# Side-chain changes in a minibinder against a DUF3718 protein

The target was a DUF3718 domain-containing protein from Gammaproteobacteria.

Target sequence: MNFNINQLGTPVLKKMILVVLLFTTHASNAGEIIDTKITSLMFDKQYSHQVYIKTSKQHDSGSKADCQDSVWSFVLKLDSDQAKSMYSMLLAAHMAGKSVTLAGTGRCDAHRSHTIEDLRRVELVSGM

Starting binder sequence: DRFRRFLEALIDTLRFFAGDSEATLKEFARDAINAYVELDPTVKLSETIEEYVDAVIDYVRNN

Co-folded model of the target and the binder:
Amino acid sequence: MNFNINQLGTPVLKKMILVVLLFTTHASNAGEIIDTKITSLMFDKQYSHQVYIKTSKQHDSGSKADCQDSVWSFVLKLDSDQAKSMYSMLLAAHMAGKSVTLAGTGRCDAHRSHTIEDLRRVELVSGM
Amino acid sequence: DRFRRFLEALIDTLRFFAGDSEATLKEFARDAINAYVELDPTVKLSETIEEYVDAVIDYVRNN
């Protein structure tokens, strides 16, 4: 794209830039870890109502949220019946030694360091 | 053995949720046990799912 300040005044060029900007909205890059074992599920009384998740696989480089910078792959806030049901799936898979696929929100809001991605999805990948 | 370790982990989780109602704790336990049984085909239950749920909740309340 060749931008010259003197050329930005033409109506056709401005419309093209506006259209490109409208179609190039940023994609929220949510992290995903496919077909992984859960190696740890951790509750800490210092950080109530949330569970921290370690996995045997790390995020692929193209599947890591920008904010993610922790040994914990995800954190799940247990603030709804759905979130508790998600945790029951994690616990069962962890203890059965079965793999899951996990996907995040692309945001790191639940843990105060803002370095652990919030969990959005749990998929049981075997024996269903 | 593996199922027993799962039940022990479930008990520990339920202690963490002790502030929730008994109905909520039972629902969580039921969901977890059902998920485990579906995932682990080696499990042979000697009791019903509800009997396991009731036993786990009773254990948490008394210990």
């Amino acid at each position: 794209m060749n931008f010259n300040i003197n050329q930005l005044g033409t109506p056709v060029l401005k419309k093209m830039i506006l259209v490109v900007l409208l179609f190039t909205t940023h994609a929220s890059n949510a992290g995903e870890i496919i077909d992984t074992k859960i190696t740890s599920l951790m509750f800490d009384k210092q950080y109530s109502h949330q569970v921290y998740i370690k996995t045997s696989k790390q995020h692929d480089s193209g599947s890591k949220a920008d904010c993610q910078d922790s040994v914990w792959s995800f954190v799940l806030k247990l603030d709804s019946d759905q979130a508790k049901s998600m945790y029951s799936m994690l616990l069962a898979a962890h203890m059965a030694g079965k793999s899951v696929t996990l996907a995040g929100t692309g945001r790191c809001d639940a843990h105060r360091s803002h370095t652990i991605e919030d969990l959005r999805r749990v998929e049981l990948v075997s024996g269903m | 053995d593996r199922f027993r370790r799962f039940l022990e982990a479930l008990i520990d989780t339920l202690r963490f949720f002790a502030g929730d109602s008994e109905a909520t704790l039972k629902e969580f336990a039921r969901d977890a046990i059902n998920a485990y049984v579906e995932l682990d085909p080696t499990v042979k239950l000697s009791e019903t799912i509800e009997e396991y749920v009731d036993a786990v909740i009773d254990y948490v309340r008394n210990n």

All structures here were computed rather than measured, so every effect on binding should be read as a prediction.

## L39E

L39E was predicted to impair binding, and the starting sequence remained the working design. Leu39, in the binder's second helix, had packed against target Ala92, Ala93, Lys98 and Leu124. With glutamate there, the binder could not be placed reliably on the target. The nearby lysine might seem a good partner for an acid, but the patch was mostly nonpolar and probably offered too little to repay stripping water from a carboxylate.

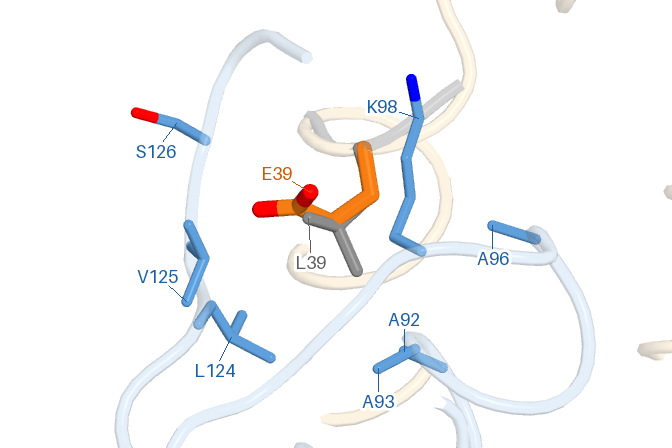
L39E near target Ala92, Ala93, Lys98 and Leu124, with the old side chain in gray, the new one in orange and target residues in blue. Each close-up shows one of several predicted models, with close polar atoms joined by dashes; only those that persist from model to model count as bonds in the text.

## L10R/F17Y

The L10R/F17Y mutant was expected to be a much weaker binder and was dropped. In the binder's first helix, Leu10 had rested on target Leu91, and Phe17 on target Phe43 and Leu78. The mutant's binding geometry was uncertain. A charged arginine facing leucine was a plausible cause, although the added tyrosine hydroxyl could also have contributed.

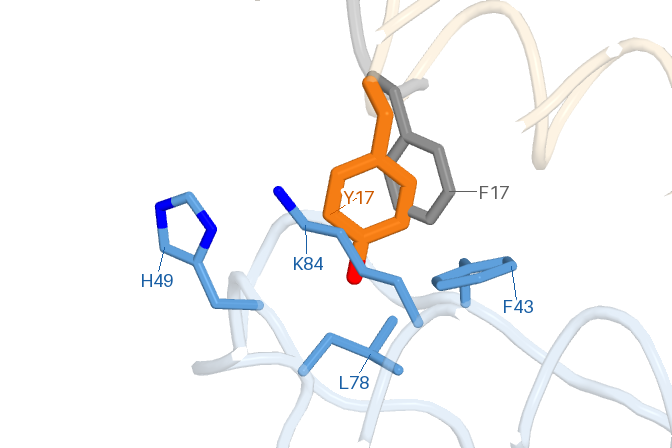
F17Y, overlaid on the earlier design's pose, near target Phe43, His49, Leu78 and Lys84.

## F17Q

On its own, F17Q was predicted to impair binding, so phenylalanine stayed. Its ring had lain against target Phe43 and Leu78, whereas the glutamine mutant gave no dependable model of the complex. A polar amide was probably a poor partner for these two hydrophobic side chains, which could not satisfy its hydrogen bonds.

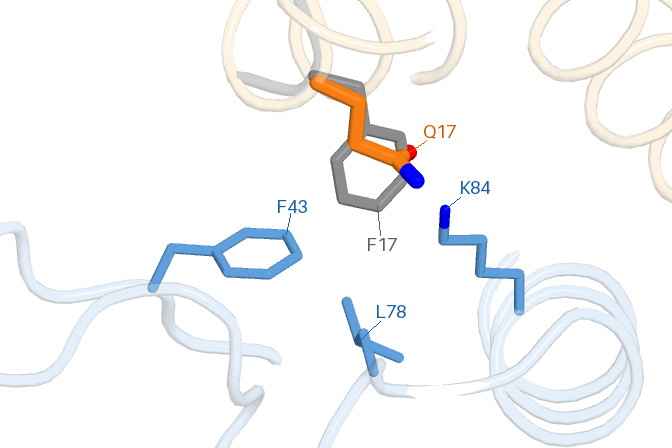
F17Q beside target Phe43, Leu78 and Lys84.

## D31Q/E38T

D31Q/E38T left predicted binding about the same and was not adopted. In the second helix, binder Asp31 had formed a hydrogen bond to target Ser85; glutamine kept that bond and also packed against the serine. Neither glutamate nor threonine at binder position 38 made a lasting target contact. A neutral amide thus appeared able to stand in for the acid at position 31.

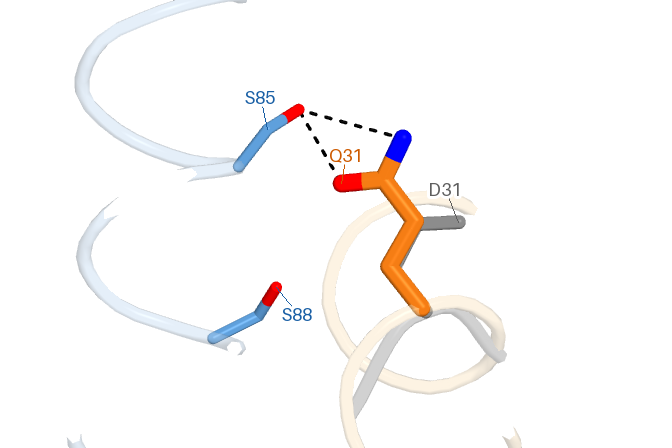
D31Q beside target Ser85 and Ser88.

## A35V

A35V was predicted to improve binding, and this mutant became the working design. Ala35, in the binder's second helix, had only grazed target Ala92, while valine packed against it. The two extra methyl groups probably filled spare room at the interface. A small target residue such as alanine can leave space that a modestly larger hydrophobic partner can use.

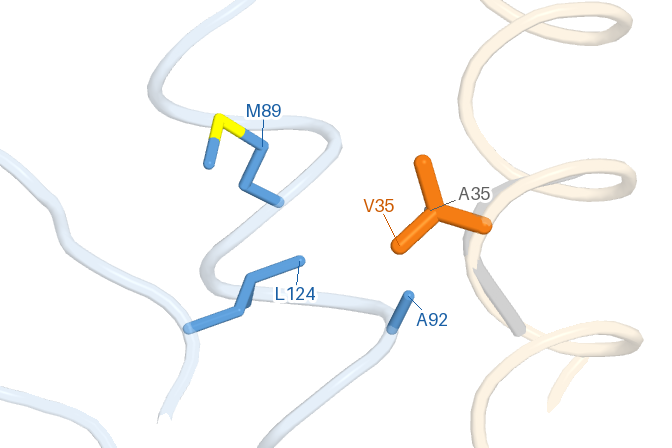
A35V facing target Met89, Ala92 and Leu124.

## F16Q

With F16Q, binding was predicted to be essentially unchanged, and the working design kept Phe16. Both side chains at this first-helix position lay against target Phe43. An aromatic pair was apparently unnecessary here, perhaps because glutamine's methylene groups supplied enough surface for the contact.

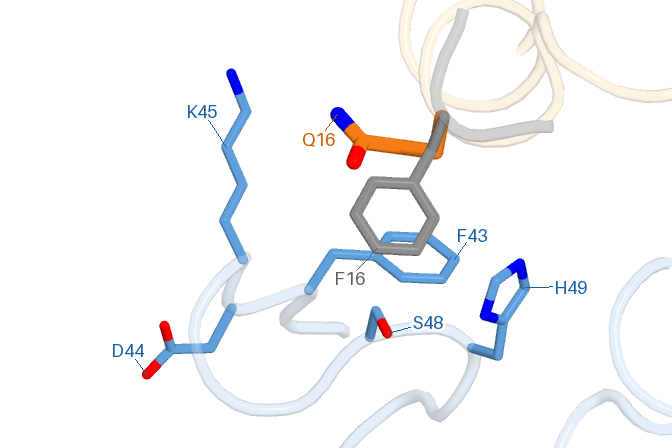
F16Q near target Phe43, Asp44, Lys45 and His49.

## D31A

The D31A mutant was expected to be a far weaker binder and was set aside. In the working design at this stage, Asp31 only brushed target Ser85 and Ser88, yet alanine left the binder without a well-defined placement. Such light contacts did not explain so large a loss. Together with the earlier tolerance of glutamine, the result suggested a need for a hydrogen-bonding group near these serines.

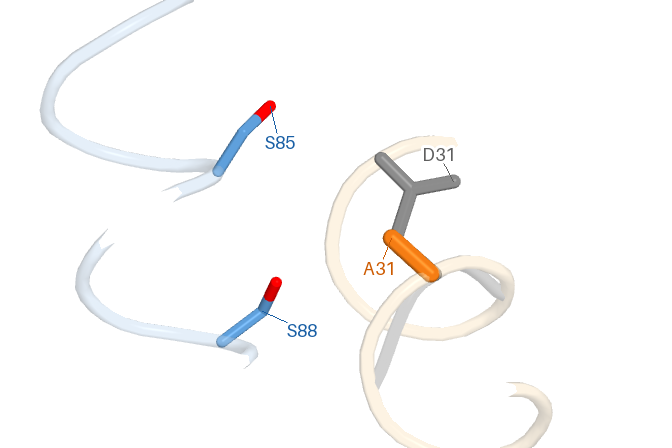
D31A opposite target Ser85 and Ser88.

## Y36L

Y36L was predicted to impair binding severely, so tyrosine was retained. From the binder's second helix, Tyr36 had covered target Ala92, Met95 and Ala96; with leucine, no reliable bound arrangement emerged. Hydrophobic character alone seemed insufficient. A broad, flat ring can lie across small alanines and reach an adjacent methionine in a way that a shorter, branched side chain probably could not.

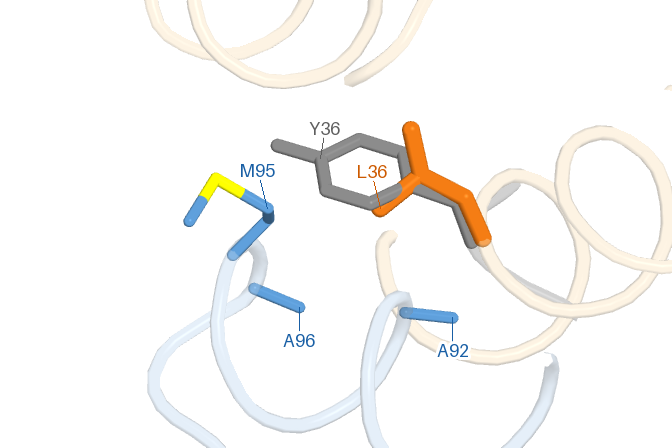
Y36L against target Ala92, Met95 and Ala96.

## T13A/E38R

The T13A/E38R mutant was expected to be a stronger binder, and both changes joined A35V in the working design. Thr13, in the binder's first helix, had touched target Phe43 and Tyr87 and hydrogen-bonded to the latter. Alanine kept only the packing against Tyr87. Binder Arg38, like the glutamate before it, had no steady partner on the target.

Elsewhere, binder Phe17 gained contact with target Tyr87, and binder Leu39 with target Ala96. A smaller residue at position 13 may have let the helices settle more favorably, outweighing the lost hydrogen bond. The charge reversal at position 38 could also have mattered, and neither change was tested alone.

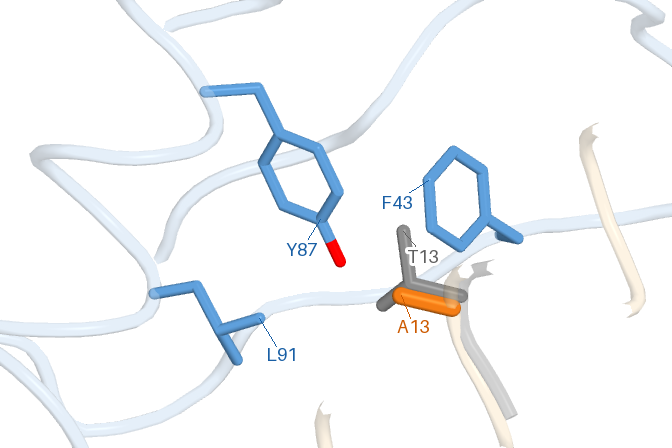
T13A near target Phe43, Tyr87 and Leu91.

## A13L/F28S

Together, A13L/F28S were predicted to impair binding greatly, and neither was kept. Binder Ala13 had sat against target Tyr87, while Phe28, on the binder's second helix, had spanned target Lys84, Tyr87 and Ser88. The mutant could not be positioned with confidence. Leucine may have crowded the tyrosine, serine may have left a cavity where the ring had been, or both.

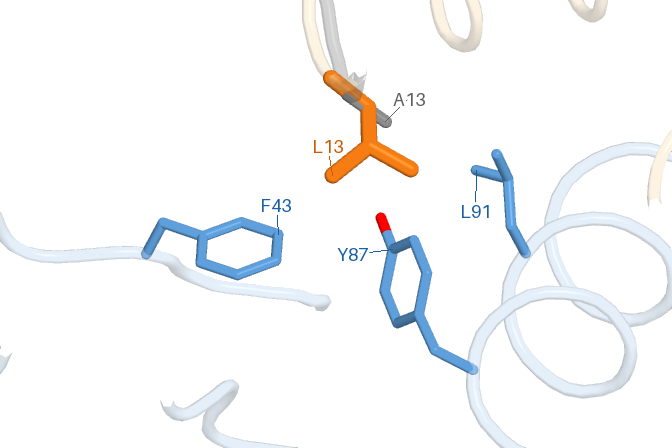
A13L among target Phe43, Tyr87 and Leu91.

## A9V

A9V was expected to give a much weaker binder, so the working design stayed as it was. Alanine and valine at this first-helix position both packed against target Met95, and binder Phe17 even picked up a contact with target Phe43. These contacts did not account for the loss. Valine's branching close to the backbone may have suited a tight helical site poorly, although the same substitution had been favorable at binder position 35.

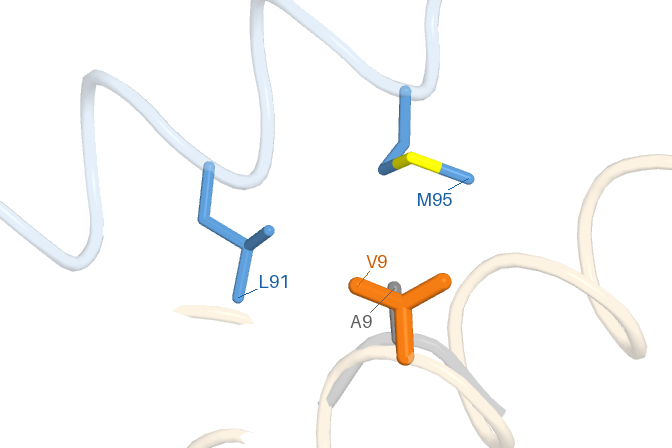
A9V next to target Leu91 and Met95.

## F16Q on the T13A/A35V/E38R background

This time F16Q was predicted to improve binding, and it entered the working design. As before, glutamine preserved the contact that phenylalanine had made with target Phe43, so the contacts offered no clear explanation. The two backgrounds differed only by T13A/E38R. Binder position 13 lay about one helical turn away and might have altered how glutamine fitted. A change that is neutral in one setting can be worth retesting in another.

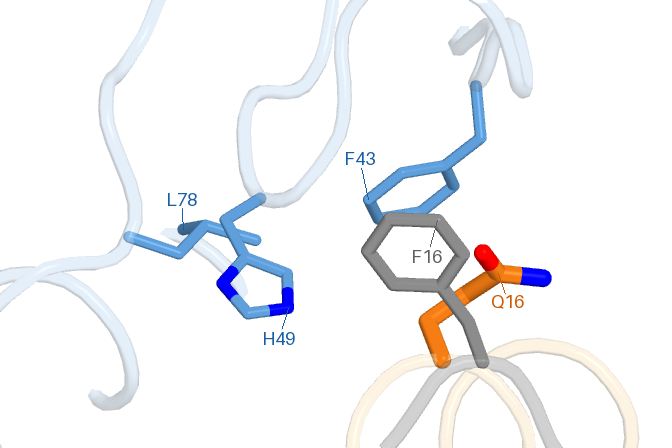
F16Q alongside target Phe43, His49 and Leu78.

## D31Q/L39W

D31Q/L39W was predicted to impair binding sharply and was discarded. Binder Asp31 had been hydrogen-bonded to target Ser85, and binder Leu39 had nestled among target Ala92, Ala93, Ala96 and Lys98. The mutant gave no trustworthy complex. Because D31Q had been tolerated in an earlier pair, crowding by tryptophan's large indole ring was the likelier cause, though it was not isolated.

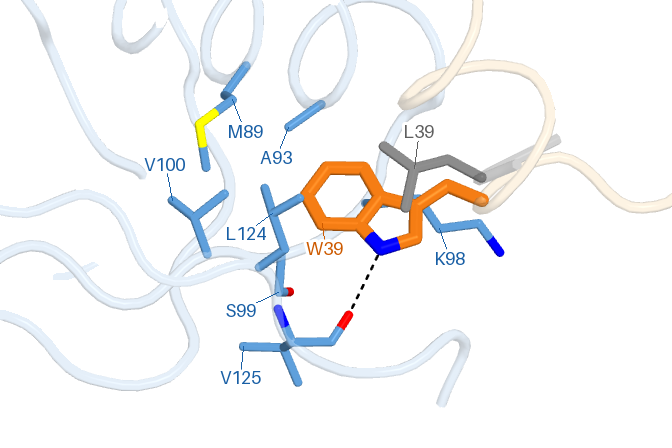
L39W near target Met89, Ala93, Lys98 and Leu124.

## A32K

The A32K mutant was expected to be a far weaker binder, and alanine stayed. Ala32, in the binder's second helix, had packed directly against target Ser88. With lysine, the binder's position became uncertain. Where a single methyl group already reached the target helix, there was probably no room for a long, charged side chain.

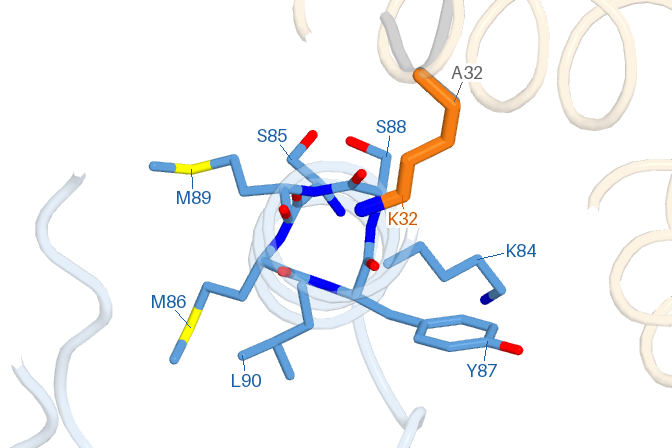
A32K, superimposed on the earlier design's pose, by target Ser85, Ser88 and Met89.

## D1S/F17L

D1S/F17L was predicted to improve binding, and both changes were carried into the working design. Neither aspartate nor serine at the binder's amino terminus contacted the target consistently. Binder Phe17 had touched target Leu78, Lys84 and Tyr87, whereas leucine touched only Tyr87. Meanwhile, binder Leu39 regained contact with target Leu124.

Unlike the glutamine tried earlier, leucine kept position 17 hydrophobic, and its smaller size may have eased the fit elsewhere. A contribution from D1S could not be excluded.

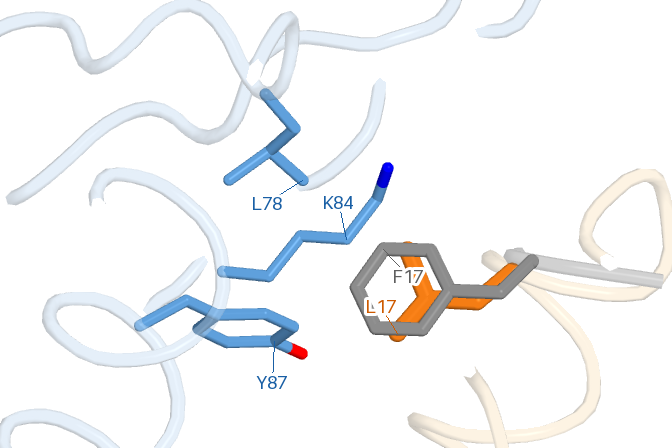
F17L beside target Leu78, Lys84 and Tyr87.

## R38P/L39V

R38P/L39V was expected to produce a much weaker binder and went no further. Binder Arg38 had only skimmed target Leu124, but binder Leu39 had packed against that residue and target Ala92, Ala93, Ala96 and Lys98. No convincing placement was obtained for the mutant. Proline, lacking a backbone amide hydrogen, may have distorted the second helix, while valine may have been too short to fill the leucine's site.

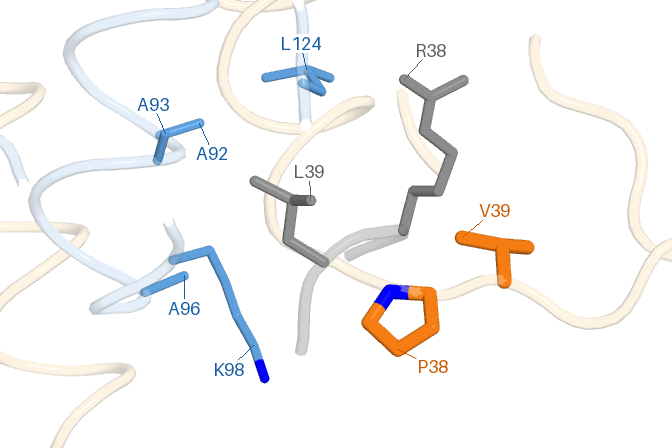
R38P/L39V, laid over the earlier design's pose, near target Ala92, Ala93, Ala96, Lys98 and Leu124.

## Q16S/F28L

Q16S/F28L was predicted to impair binding heavily and was rejected. Binder Ser16 still touched target Phe43, as glutamine had. Binder Phe28 had reached target Lys84, Tyr87, Ser88 and Leu91, but leucine packed only against Lys84, with a backbone hydrogen bond to Ser88. Binder Leu17 also shifted from target Tyr87 to Leu78. Losing the ring's broad coverage was the more apparent explanation, although Q16S may have played a part.

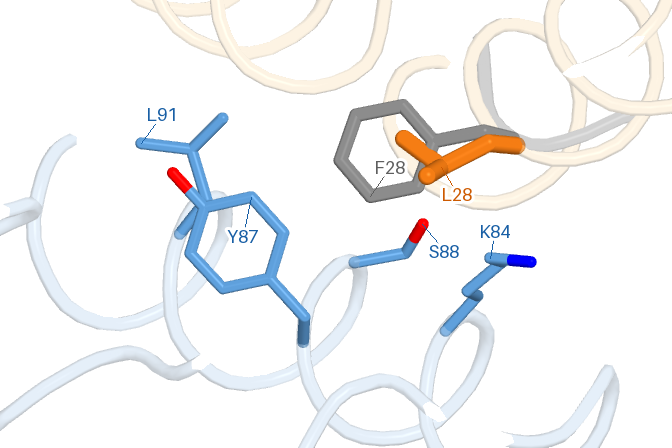
F28L facing target Lys84, Tyr87, Ser88 and Leu91.

## R38A/L39A

The R38A/L39A mutant was expected to be a weaker binder and was not retained. Binder position 38 lost its faint contact with target Leu124, and Ala39 kept only target Lys98 among the leucine's partners. Binder Leu17 and Thr24 lost their contacts with target Tyr87 and Lys84, respectively. Binder Glu27 no longer sat near the like-charged target Asp81, but any relief from repulsion apparently failed to offset the lost packing.

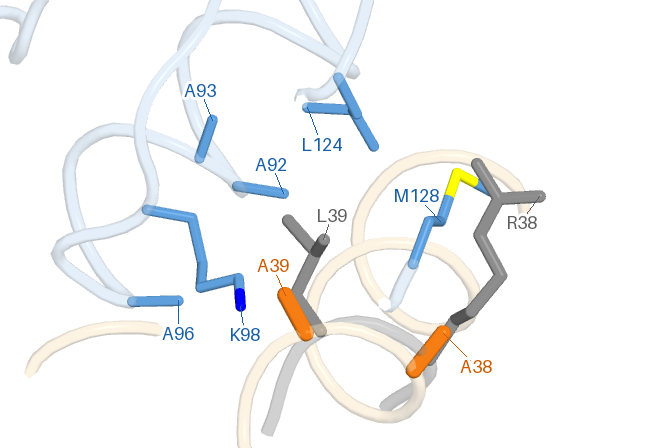
R38A/L39A near target Ala92, Ala93, Ala96, Lys98 and Leu124.

## I57V

I57V was predicted to leave binding much as it was, and the working design kept isoleucine. Neither side chain at this third-helix position made a sustained target contact, consistent with little effect from removing one methyl group. Binder Leu17 lost its contact with target Tyr87, suggesting that this contact alone was not decisive.

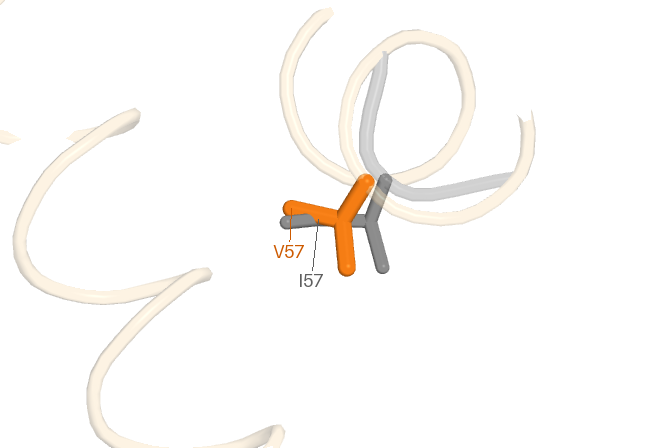
I57V in the binder, with no target residue close enough to be drawn.

## D1S/T13A/F16Q/F17L/A35V/E38R

The best design of the series combined these six changes. It was expected to be a far stronger binder than the starting sequence, and its interface was modeled with confidence.

Final binder sequence: SRFRRFLEALIDALRQLAGDSEATLKEFARDAINVYVRLDPTVKLSETIEEYVDAVIDYVRNN

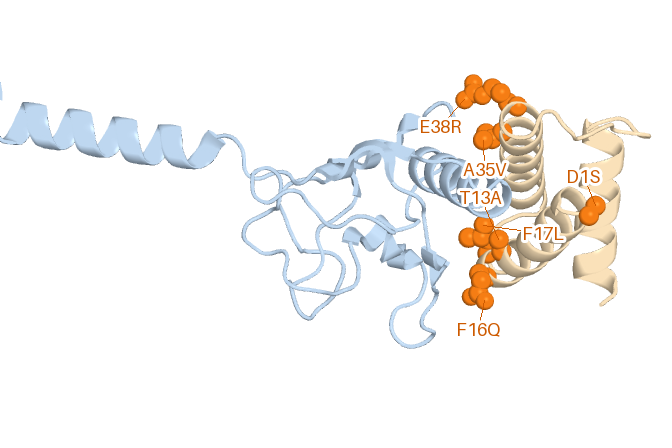
The final complex, with the target in pale blue, the binder in pale orange and the side chains that differ from the start as orange spheres.

## What this target wanted from a binder

The predictions favored two binder helices fitted closely against the target's helical surface from Lys84 to Ala96. On the second helix, they favored an aromatic Tyr36 over target Ala92, Met95 and Ala96, a compact Val35 against target Met89 and Ala92, and a medium-sized hydrophobic Leu39 reaching target Lys98 and Leu124. Binder Phe28 also appeared central, although it was only changed in pairs. Binder position 31 suited a hydrogen-bonding residue facing target Ser85.

On the first helix, the preferred combination had a small Ala13 and a hydrophobic Leu17 against target Tyr87, each introduced alongside another change, and Gln16 against target Phe43. Binder Phe6 and Leu10 covered target Leu91, binder Arg2 hydrogen-bonded to the backbone of target Ala96, and binder Asp20, in a loop, formed a salt bridge with target Lys84; their individual importance was untested.

The predictions argued against enlarging binder Ala9 or Ala32, placing a polar amide at position 17, trimming position 31 to alanine, or removing the rings at positions 28 and 36. Every mutant that made position 39 charged, bulkier or smaller also fared worse, including the one with a neighboring proline. Overall, they favored matching each side chain's size and polarity to its site over simply adding contacts.